# Antibody substitutions against a paired amphipathic helix

The surface this antibody covers runs from an N-terminal loop and a neighbouring arginine to a hydrophobic helical patch edged with lysines. It belongs to a paired amphipathic helix protein from Agaricineae.

Target sequence: MLHLNRDEAVSFVDNVRYSFEQDPGKYDRFLDIMKDLKANVIDPGDVIVQIAALFNGHPSLAREFNAFLPPGYRLHPTGEGPSSCIILYTPEGNTVYPRDYARRGSRS

Starting antibody Fv: VH: QVQLQESGPGLVKPSQTLSLTCSFSGFSLSDSITQVGWIRQPSGKGLEWLAHIDWRGSKTYNPSLKSRLTISKDTSKNQVSLKITSVTAADTAVYFCARSRYVIDFINSWGQGTLVTVSS VL: DIQMTQSTSSLSASVGDRVTITCRASQSIGNNLNWYQQKPGKAVKLLIYWADYLQSGVPSRFSGSGSGTDYTLTISSLQQEDFATYFCQQDLSDSQTFGQGTKLEIK

Here is the predicted structure of the unmutated complex.
Amino acid sequence: MLHLNRDEAVSFVDNVRYSFEQDPGKYDRFLDIMKDLKANVIDPGDVIVQIAALFNGHPSLAREFNAFLPPGYRLHPTGEGPSSCIILYTPEGNTVYPRDYARRGSRS
Amino acid sequence: QVQLQESGPGLVKPSQTLSLTCSFSGFSLSDSITQVGWIRQPSGKGLEWLAHIDWRGSKTYNPSLKSRLTISKDTSKNQVSLKITSVTAADTAVYFCARSRYVIDFINSWGQGTLVTVSS
Amino acid sequence: DIQMTQSTSSLSASVGDRVTITCRASQSIGNNLNWYQQKPGKAVKLLIYWADYLQSGVPSRFSGSGSGTDYTLTISSLQQEDFATYFCQQDLSDSQTFGQGTKLEIK
Repeated sequence: MLHLNRDEAVSFVDNVRYSFEQDPGKYDRFLDIMKDLKANVIDPGDVIVQIAALFNGHPSLAREFNAFLPPGYRLHPTGEGPSSCIILYTPEGNTVYPRDYARRGSRS
Repeated sequence: QVQLQESGPGLVKPSQTLSLTCSFSGFSLSDSITQVGWIRQPSGKGLEWLAHIDWRGSKTYNPSLKSRLTISKDTSKNQVSLKITSVTAADTAVYFCARSRYVIDFINSWGQGTLVTVSS
Repeated sequence: DIQMTQSTSSLSASVGDRVTITCRASQSIGNNLNWYQQKPGKAVKLLIYWADYLQSGVPSRFSGSGSGTDYTLTISSLQQEDFATYFCQQDLSDSQTFGQGTKLEIK
């Protein structure tokens, strides 16, 4: 498992901010998800689904976020452009497609 | 370079209001996820977190002291202020201001501290 | 509030010794545990964050370990400049709390 130090975590948060510069509501959503994870408010599996939904159209962010993920989870972008989607792989061997996690992201 | 410096009255009489100012450089409180706060240390004792204020203006207070604390910021002056009402001898301490970050929060920069004595 | 306990208020050791300082949380805090060094007349210095990450510029003889409720700070080969008071701190909750401190005295 890749494990980021503080400077790498700060740099990633800045990359998220920059990528959502035109949509500050998405950046605030990202911060709230991470706060809820720190406080143990939501299940880590639900966090990863919500992050995958949030990073649709942002393949670079999805690749960088993989360094935060527990073993067996992986975000896989389907392409490089703004229409790209993200496929989630889980430790149970499941594949979660965008249509499935978009509903889950909106419920939490 | 990040630097923080506390200023305060030195001596305050009991029942009065203690006012502290933190002046900082090397960052702005408008920077995303930035928090500035206050920690104190009575002589020969441990550290006690008091409050912090973040880049959005959201304030968080130590619950045991909340009724006596007011934190505020002036982003254009790079300053954060703390007021403690109705002081007693128990408020005698070295007061530190400090920077941290929301979510990835630990204190990464401390001021040198300023001693405040409450004496009748 | 989450109580942080450093059961040893002071300890003495010689230059070159391996020293461990312990910290216990009243509930599980995961990796939300930080260590600070305080010397008289100086600003407090962050040593270890997220239980076991070394802050930039801190000598590699310092290390942290632990999870859940029990944490240690280790100095592998004590130097004269390491005499100080060491505090643990939890930041899981917004209401941060510190241990009482452990004063390290060099014989």

Antibody residues carry H: (heavy) or L: (light) and are numbered sequentially along each chain; target residues have no prefix. All structures and outcomes come from comparing computed models, and none is measured. Each mutant is made from and judged against the reference, the best design so far, and only improvements are carried forward.

## 1. L:W50Y

Q: L:W50 in CDR-L2 lies against N5 and R6. What happens with tyrosine there?

A: The result is a predicted loss. The mutant cannot be placed reliably on the target, so its contacts offer no explanation.

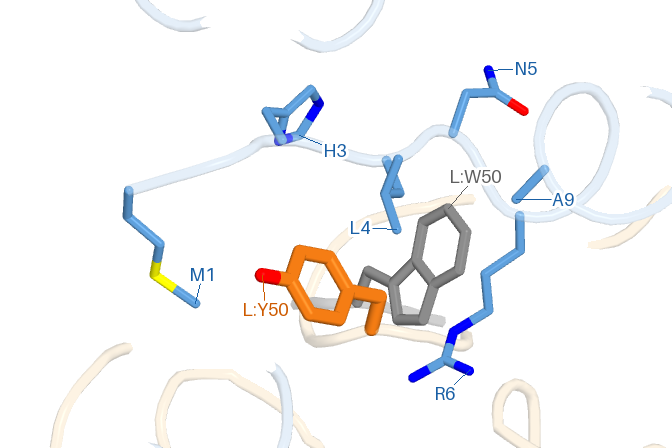
L:W50Y near N5 and R6, with the old side chain gray, the new one orange and target residues blue. The close-ups each come from a single predicted structure, whose polar contacts are dashed; a bond that most other predictions lack is treated as absent in the text.

## 2. L:W50M

Q: What if flexible methionine replaces the same tryptophan beside N5 and R6?

A: The modelled interface deteriorates. The pose is again uncertain, so a preference for tryptophan's broad ring is only a guess.

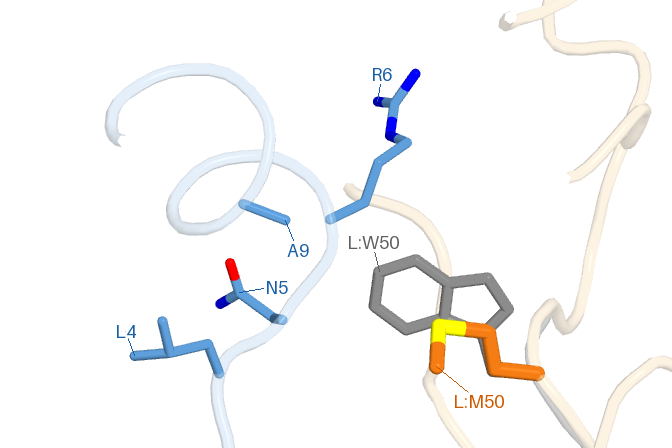
L:W50M laid onto the earlier design's pose, near L4, N5 and R6.

## 3. H:N108D

Q: H:N108 in CDR-H3 only grazes R6. How does aspartate compare?

A: It brings a predicted gain and joins the reference. Similar in size but negatively charged, H:D108 forms a salt bridge with R6, the likely benefit in this setting.

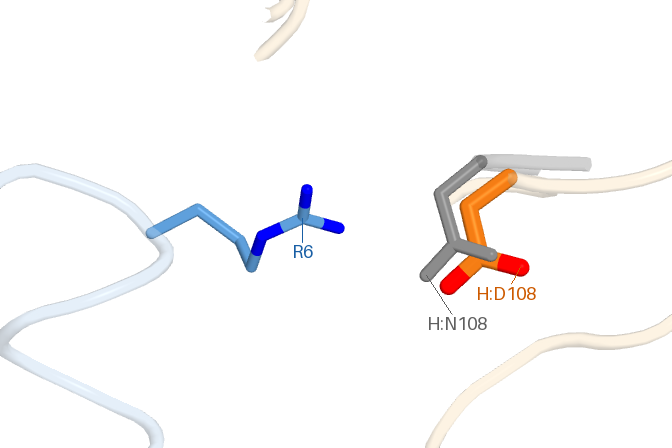
H:N108D beside R6.

## 4. L:W50N

Q: L:W50 covers N5 and R6. What does small, polar asparagine do in its place?

A: A loss is predicted. Asparagine merely brushes L4, and H:I104 loses its packing against V10. The side chain is probably too small to cover the same surface.

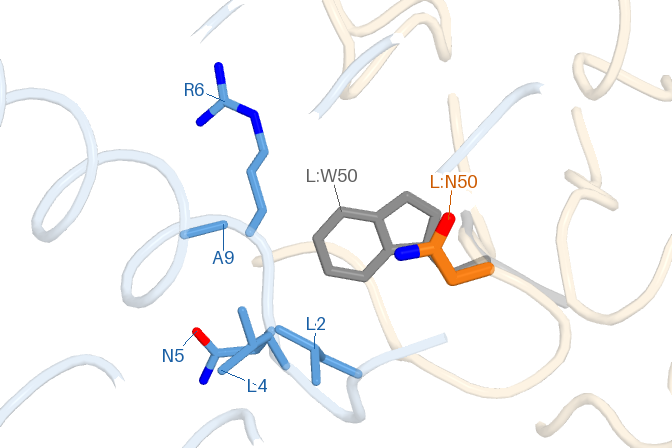
L:W50N near L4, N5 and R6.

## 5. H:S32F and L:Y53N

Q: H:S32 in CDR-H1 touches and hydrogen-bonds to Y27. L:Y53 in CDR-L2 rests on L4 and N5 and hydrogen-bonds to the L4 backbone. What if they become phenylalanine and asparagine, respectively?

A: The predicted loss is large, and no dependable pose emerges. Phenylalanine lacks serine's hydroxyl and asparagine lacks tyrosine's reach, but this mutant cannot separate their effects.

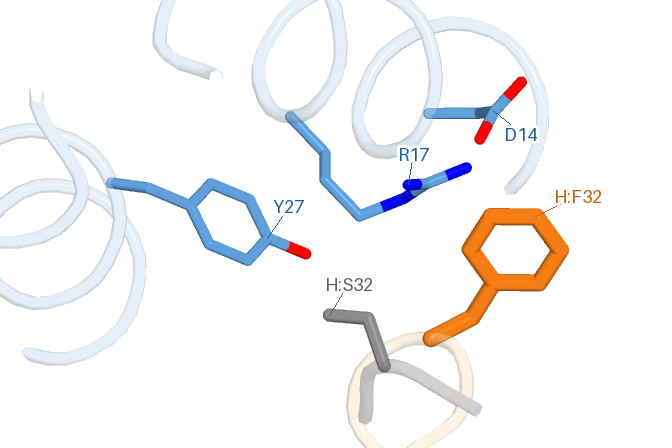
H:S32F near D14, R17 and Y27.

## 6. L:W50Y

Q: With H:D108 now present, how does tyrosine compare with L:W50 against N5 and R6?

A: The modelled interface deteriorates here too. Tyrosine makes only glancing contact with L4, and L:L92 leaves A39. Aromatic character alone seems insufficient without tryptophan's size and shape.

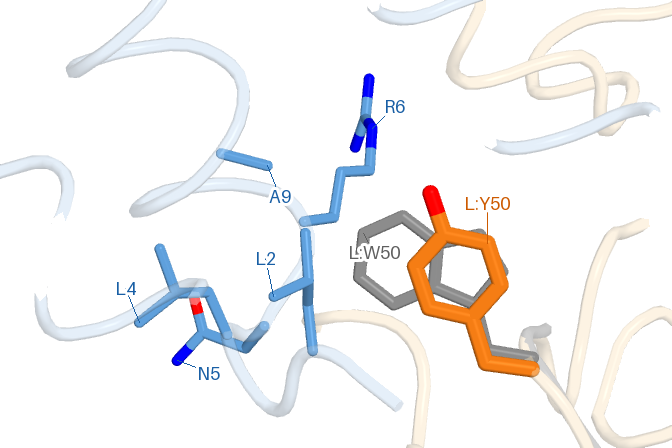
L:W50Y near L4, N5, R6 and A9.

## 7. H:V103F

Q: H:V103 in CDR-H3 sits against M34 and K35. What follows from enlarging it to phenylalanine?

A: The modelled interface improves, and this mutant becomes the reference. The ring keeps those contacts and also reaches V13 and L31. Fuller coverage of the hydrophobic patch probably outweighs the lost contact between H:I104 and V10.

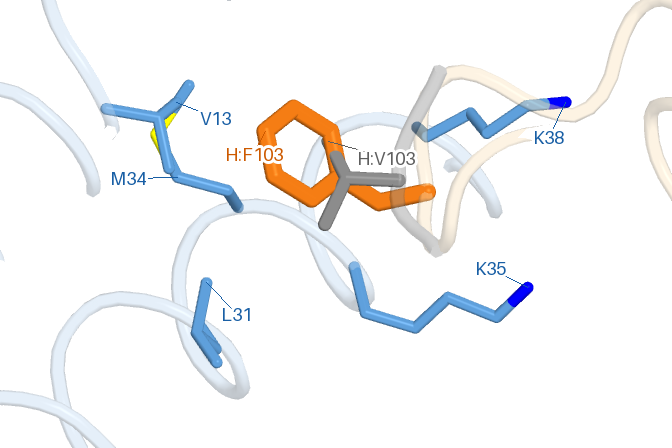
H:V103F among V13, L31, M34 and K35.

## 8. L:Y53N

Q: L:Y53 lies along L4 and N5. What does asparagine do as a lone substitution?

A: It gives a predicted loss. The shorter side chain scarcely reaches either residue, suggesting that the ring provides useful packing on this loop.

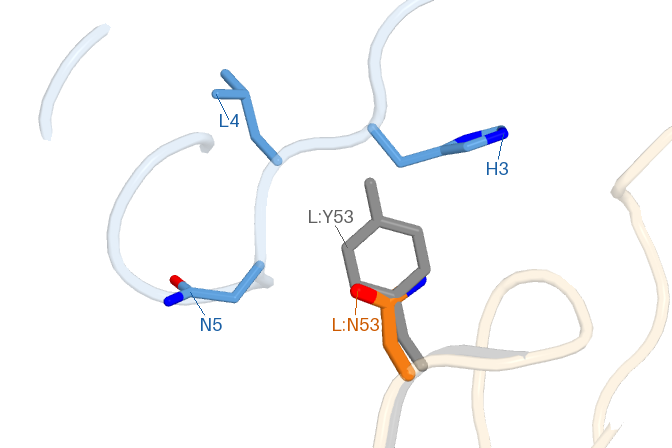
L:Y53N beside target residues H3, L4 and N5.

## 9. H:R101Q and L:Q55D

Q: H:R101 in CDR-H3 contacts V10 and holds its positive charge near R6, which L:Q55 in CDR-L2 just skims. How do glutamine and aspartate, respectively, fare?

A: Together they yield a predicted gain, and both enter the reference. H:Q101 lightly touches R6 and V10, while L:D55 forms a salt bridge with R6. K38 gains a backbone hydrogen bond with H:F103 and packing from L:N32, but loses packing from H:D105. Trading repulsion for attraction around R6 is a plausible cause, though neither substitution is tested alone.

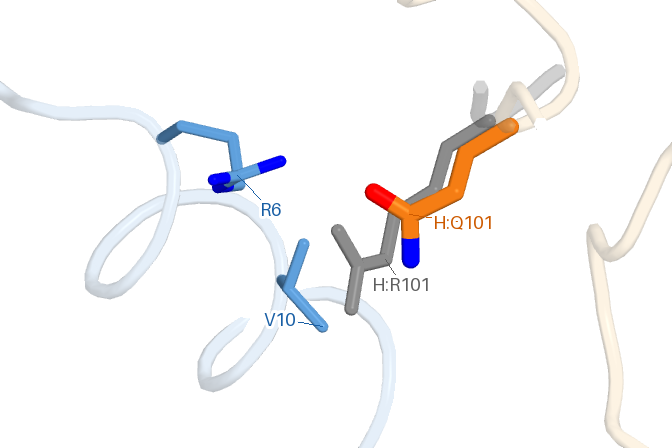
H:R101Q near R6 and V10.

## 10. H:D105F

Q: H:D105 in CDR-H3 forms salt bridges with K35 and K38. What is the effect of phenylalanine?

A: The modelled interface deteriorates. The ring leans on K38 but cannot pair with either charge, which probably explains the result. Elsewhere, H:R99 nears R6 and L:N32 hydrogen-bonds to K38, while the hydrogen bonds from H:F103 to K38 and L:Y53 to L4 disappear.

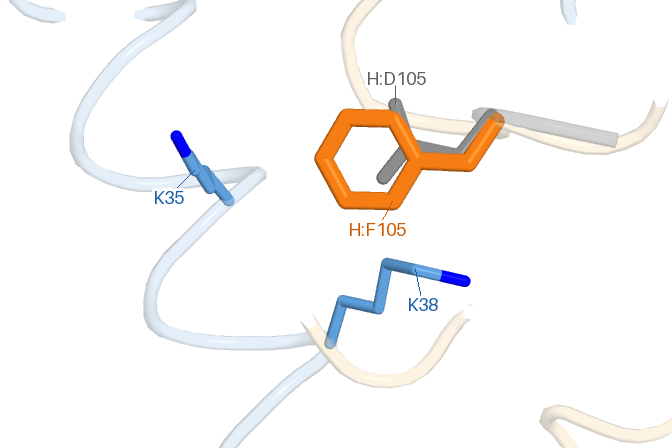
H:D105F beside K35 and K38.

## 11. H:D108R

Q: H:D108 has a salt bridge with R6. What if arginine takes its place?

A: The charge reversal produces a predicted loss. H:R108 presses against R6, H:R99 is also close, and the L:D55 salt bridge and H:F103 backbone hydrogen bond are gone. Crowded positive charge likely outweighs a new hydrogen bond from H:Q101 to R6 and added H:D105 packing against K38.

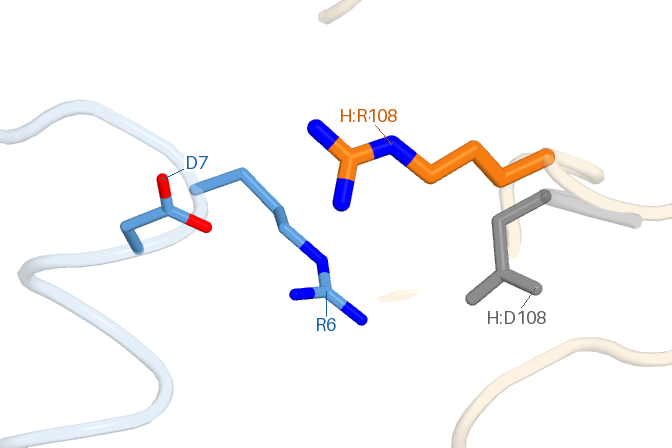
H:D108R near R6 and D7.

## 12. L:N32R

Q: L:N32 in CDR-L1 rests against K38. How does arginine behave there?

A: The prediction is essentially unchanged, so L:N32 stays. Arginine still touches K38 despite their like charges. The salt bridges from H:D105 to K35 and L:D91 to K38 vanish, as does the H:F103 backbone hydrogen bond, so the contacts do not explain the neutral result.

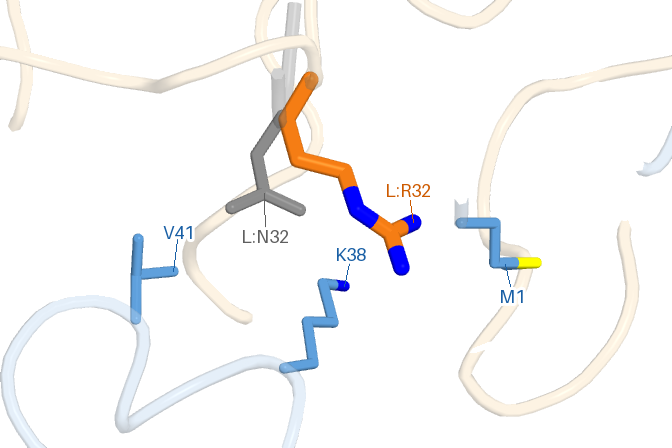
L:N32R near M1, K38 and V41.

## 13. H:I33L and H:F106L

Q: H:I33 in CDR-H1 contacts V13 and L31, and H:F106 in CDR-H3 lies against R6. What if both become leucine?

A: The modelled interface deteriorates sharply. H:L33 keeps V13 and H:L106 keeps R6, but neither H:L33 nor H:F103 packs against L31. Poorer fit to the hydrophobic patch may contribute, although either substitution could be responsible.

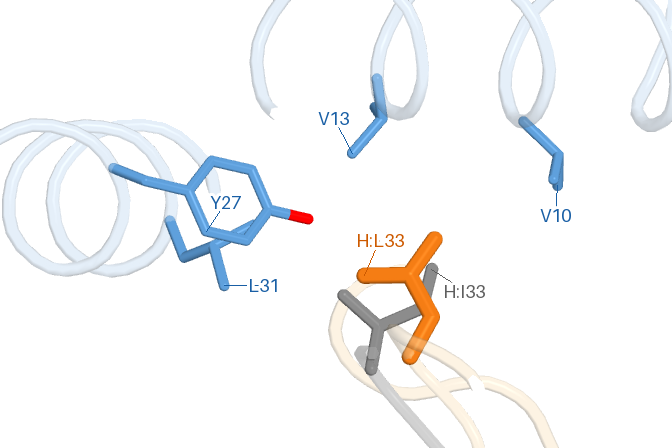
H:I33L among V10, V13, Y27 and L31.

## 14. H:S32T

Q: H:S32 hydrogen-bonds to Y27. What does threonine's extra methyl group do?

A: It makes little predicted difference, and the reference keeps serine. Threonine preserves the hydrogen bond, presumably through its own hydroxyl, and adds packing against R17 and Y27 without evident benefit.

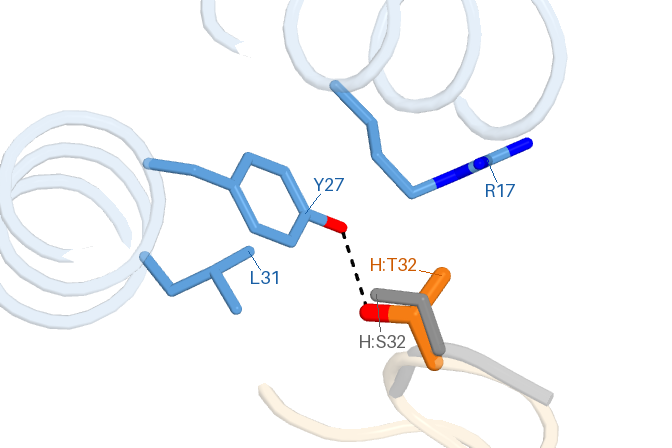
H:S32T near R17, Y27 and L31.

## 15. L:Y49A

Q: Framework residue L:Y49 lies against R6 and hydrogen-bonds to its backbone. What happens with alanine?

A: A large loss is predicted. Alanine makes no stable target contact, and L:W50 loses its packing against R6, although H:D108 gains some. The hydrogen bonds from L:Y53 to L4 and H:F103 to K38 also go. Tyrosine appears both to hold R6 and to position its neighbours.

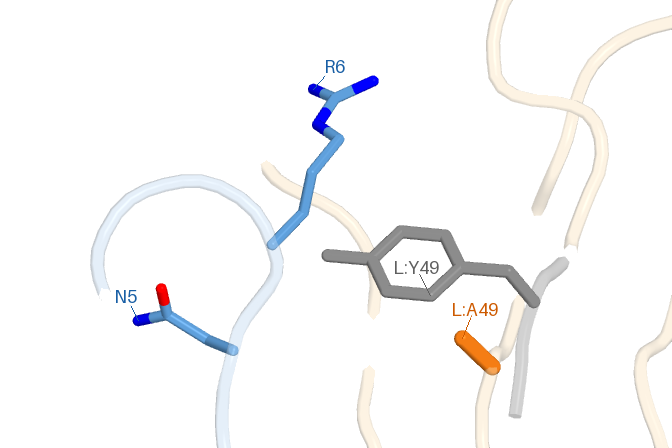
L:Y49A beside N5 and R6.

## 16. H:D108S

Q: H:D108 pairs with the charge of R6. How does neutral serine compare?

A: The modelled interface holds about level, and aspartate stays. Serine hardly reaches R6, and L:N32 loses its packing against K38. The salt bridge may matter less now that L:D55 also pairs with R6 and H:R101 is gone.

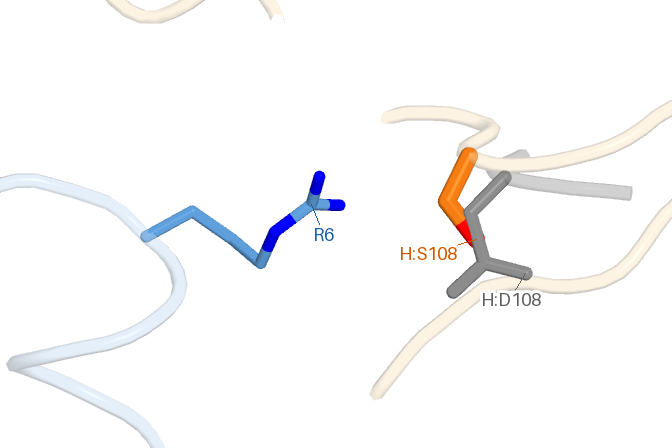
H:D108S beside R6.

## What this target wants

The best design carries H:R101Q, H:V103F, H:N108D and L:Q55D. Its predicted gain over the start is large, and its interface is modelled with moderate confidence.

Final sequence: VH: QVQLQESGPGLVKPSQTLSLTCSFSGFSLSDSITQVGWIRQPSGKGLEWLAHIDWRGSKTYNPSLKSRLTISKDTSKNQVSLKITSVTAADTAVYFCARSQYFIDFIDSWGQGTLVTVSS VL: DIQMTQSTSSLSASVGDRVTITCRASQSIGNNLNWYQQKPGKAVKLLIYWADYLDSGVPSRFSGSGSGTDYTLTISSLQQEDFATYFCQQDLSDSQTFGQGTKLEIK

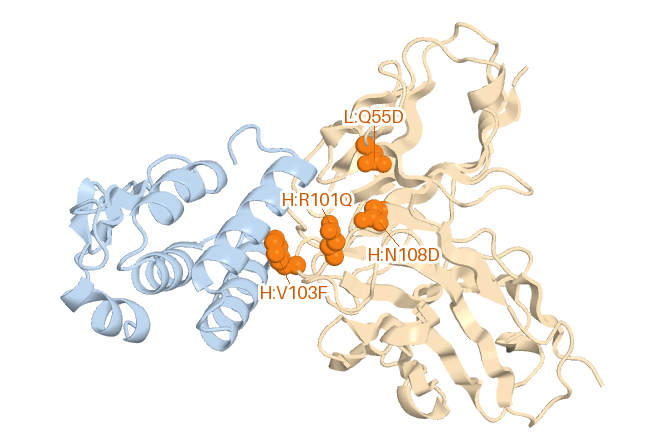
The final complex, with the target pale blue, the binder pale orange and side chains that differ from the start as orange spheres.

Along L4, N5 and R6, the predictions favor large aromatics: tyrosine at L:49 and L:53, and tryptophan at L:50. Around the charge of R6, they favor acidic or neutral partners, namely L:D55 together with H:Q101, and aspartate at H:108, where serine does about as well once that pair is present.

On the helical patch, they favor H:F103 spanning V13, L31, M34 and K35, with acidic H:D105 meeting K35 and K38. A small hydroxyl side chain at H:32 suits Y27.

The changes to avoid, by these predictions, are shrinking the light-chain aromatics, placing arginine at H:108, exchanging the charge of H:D105 for a hydrophobic ring, and turning H:I33 and H:F106 into leucine together.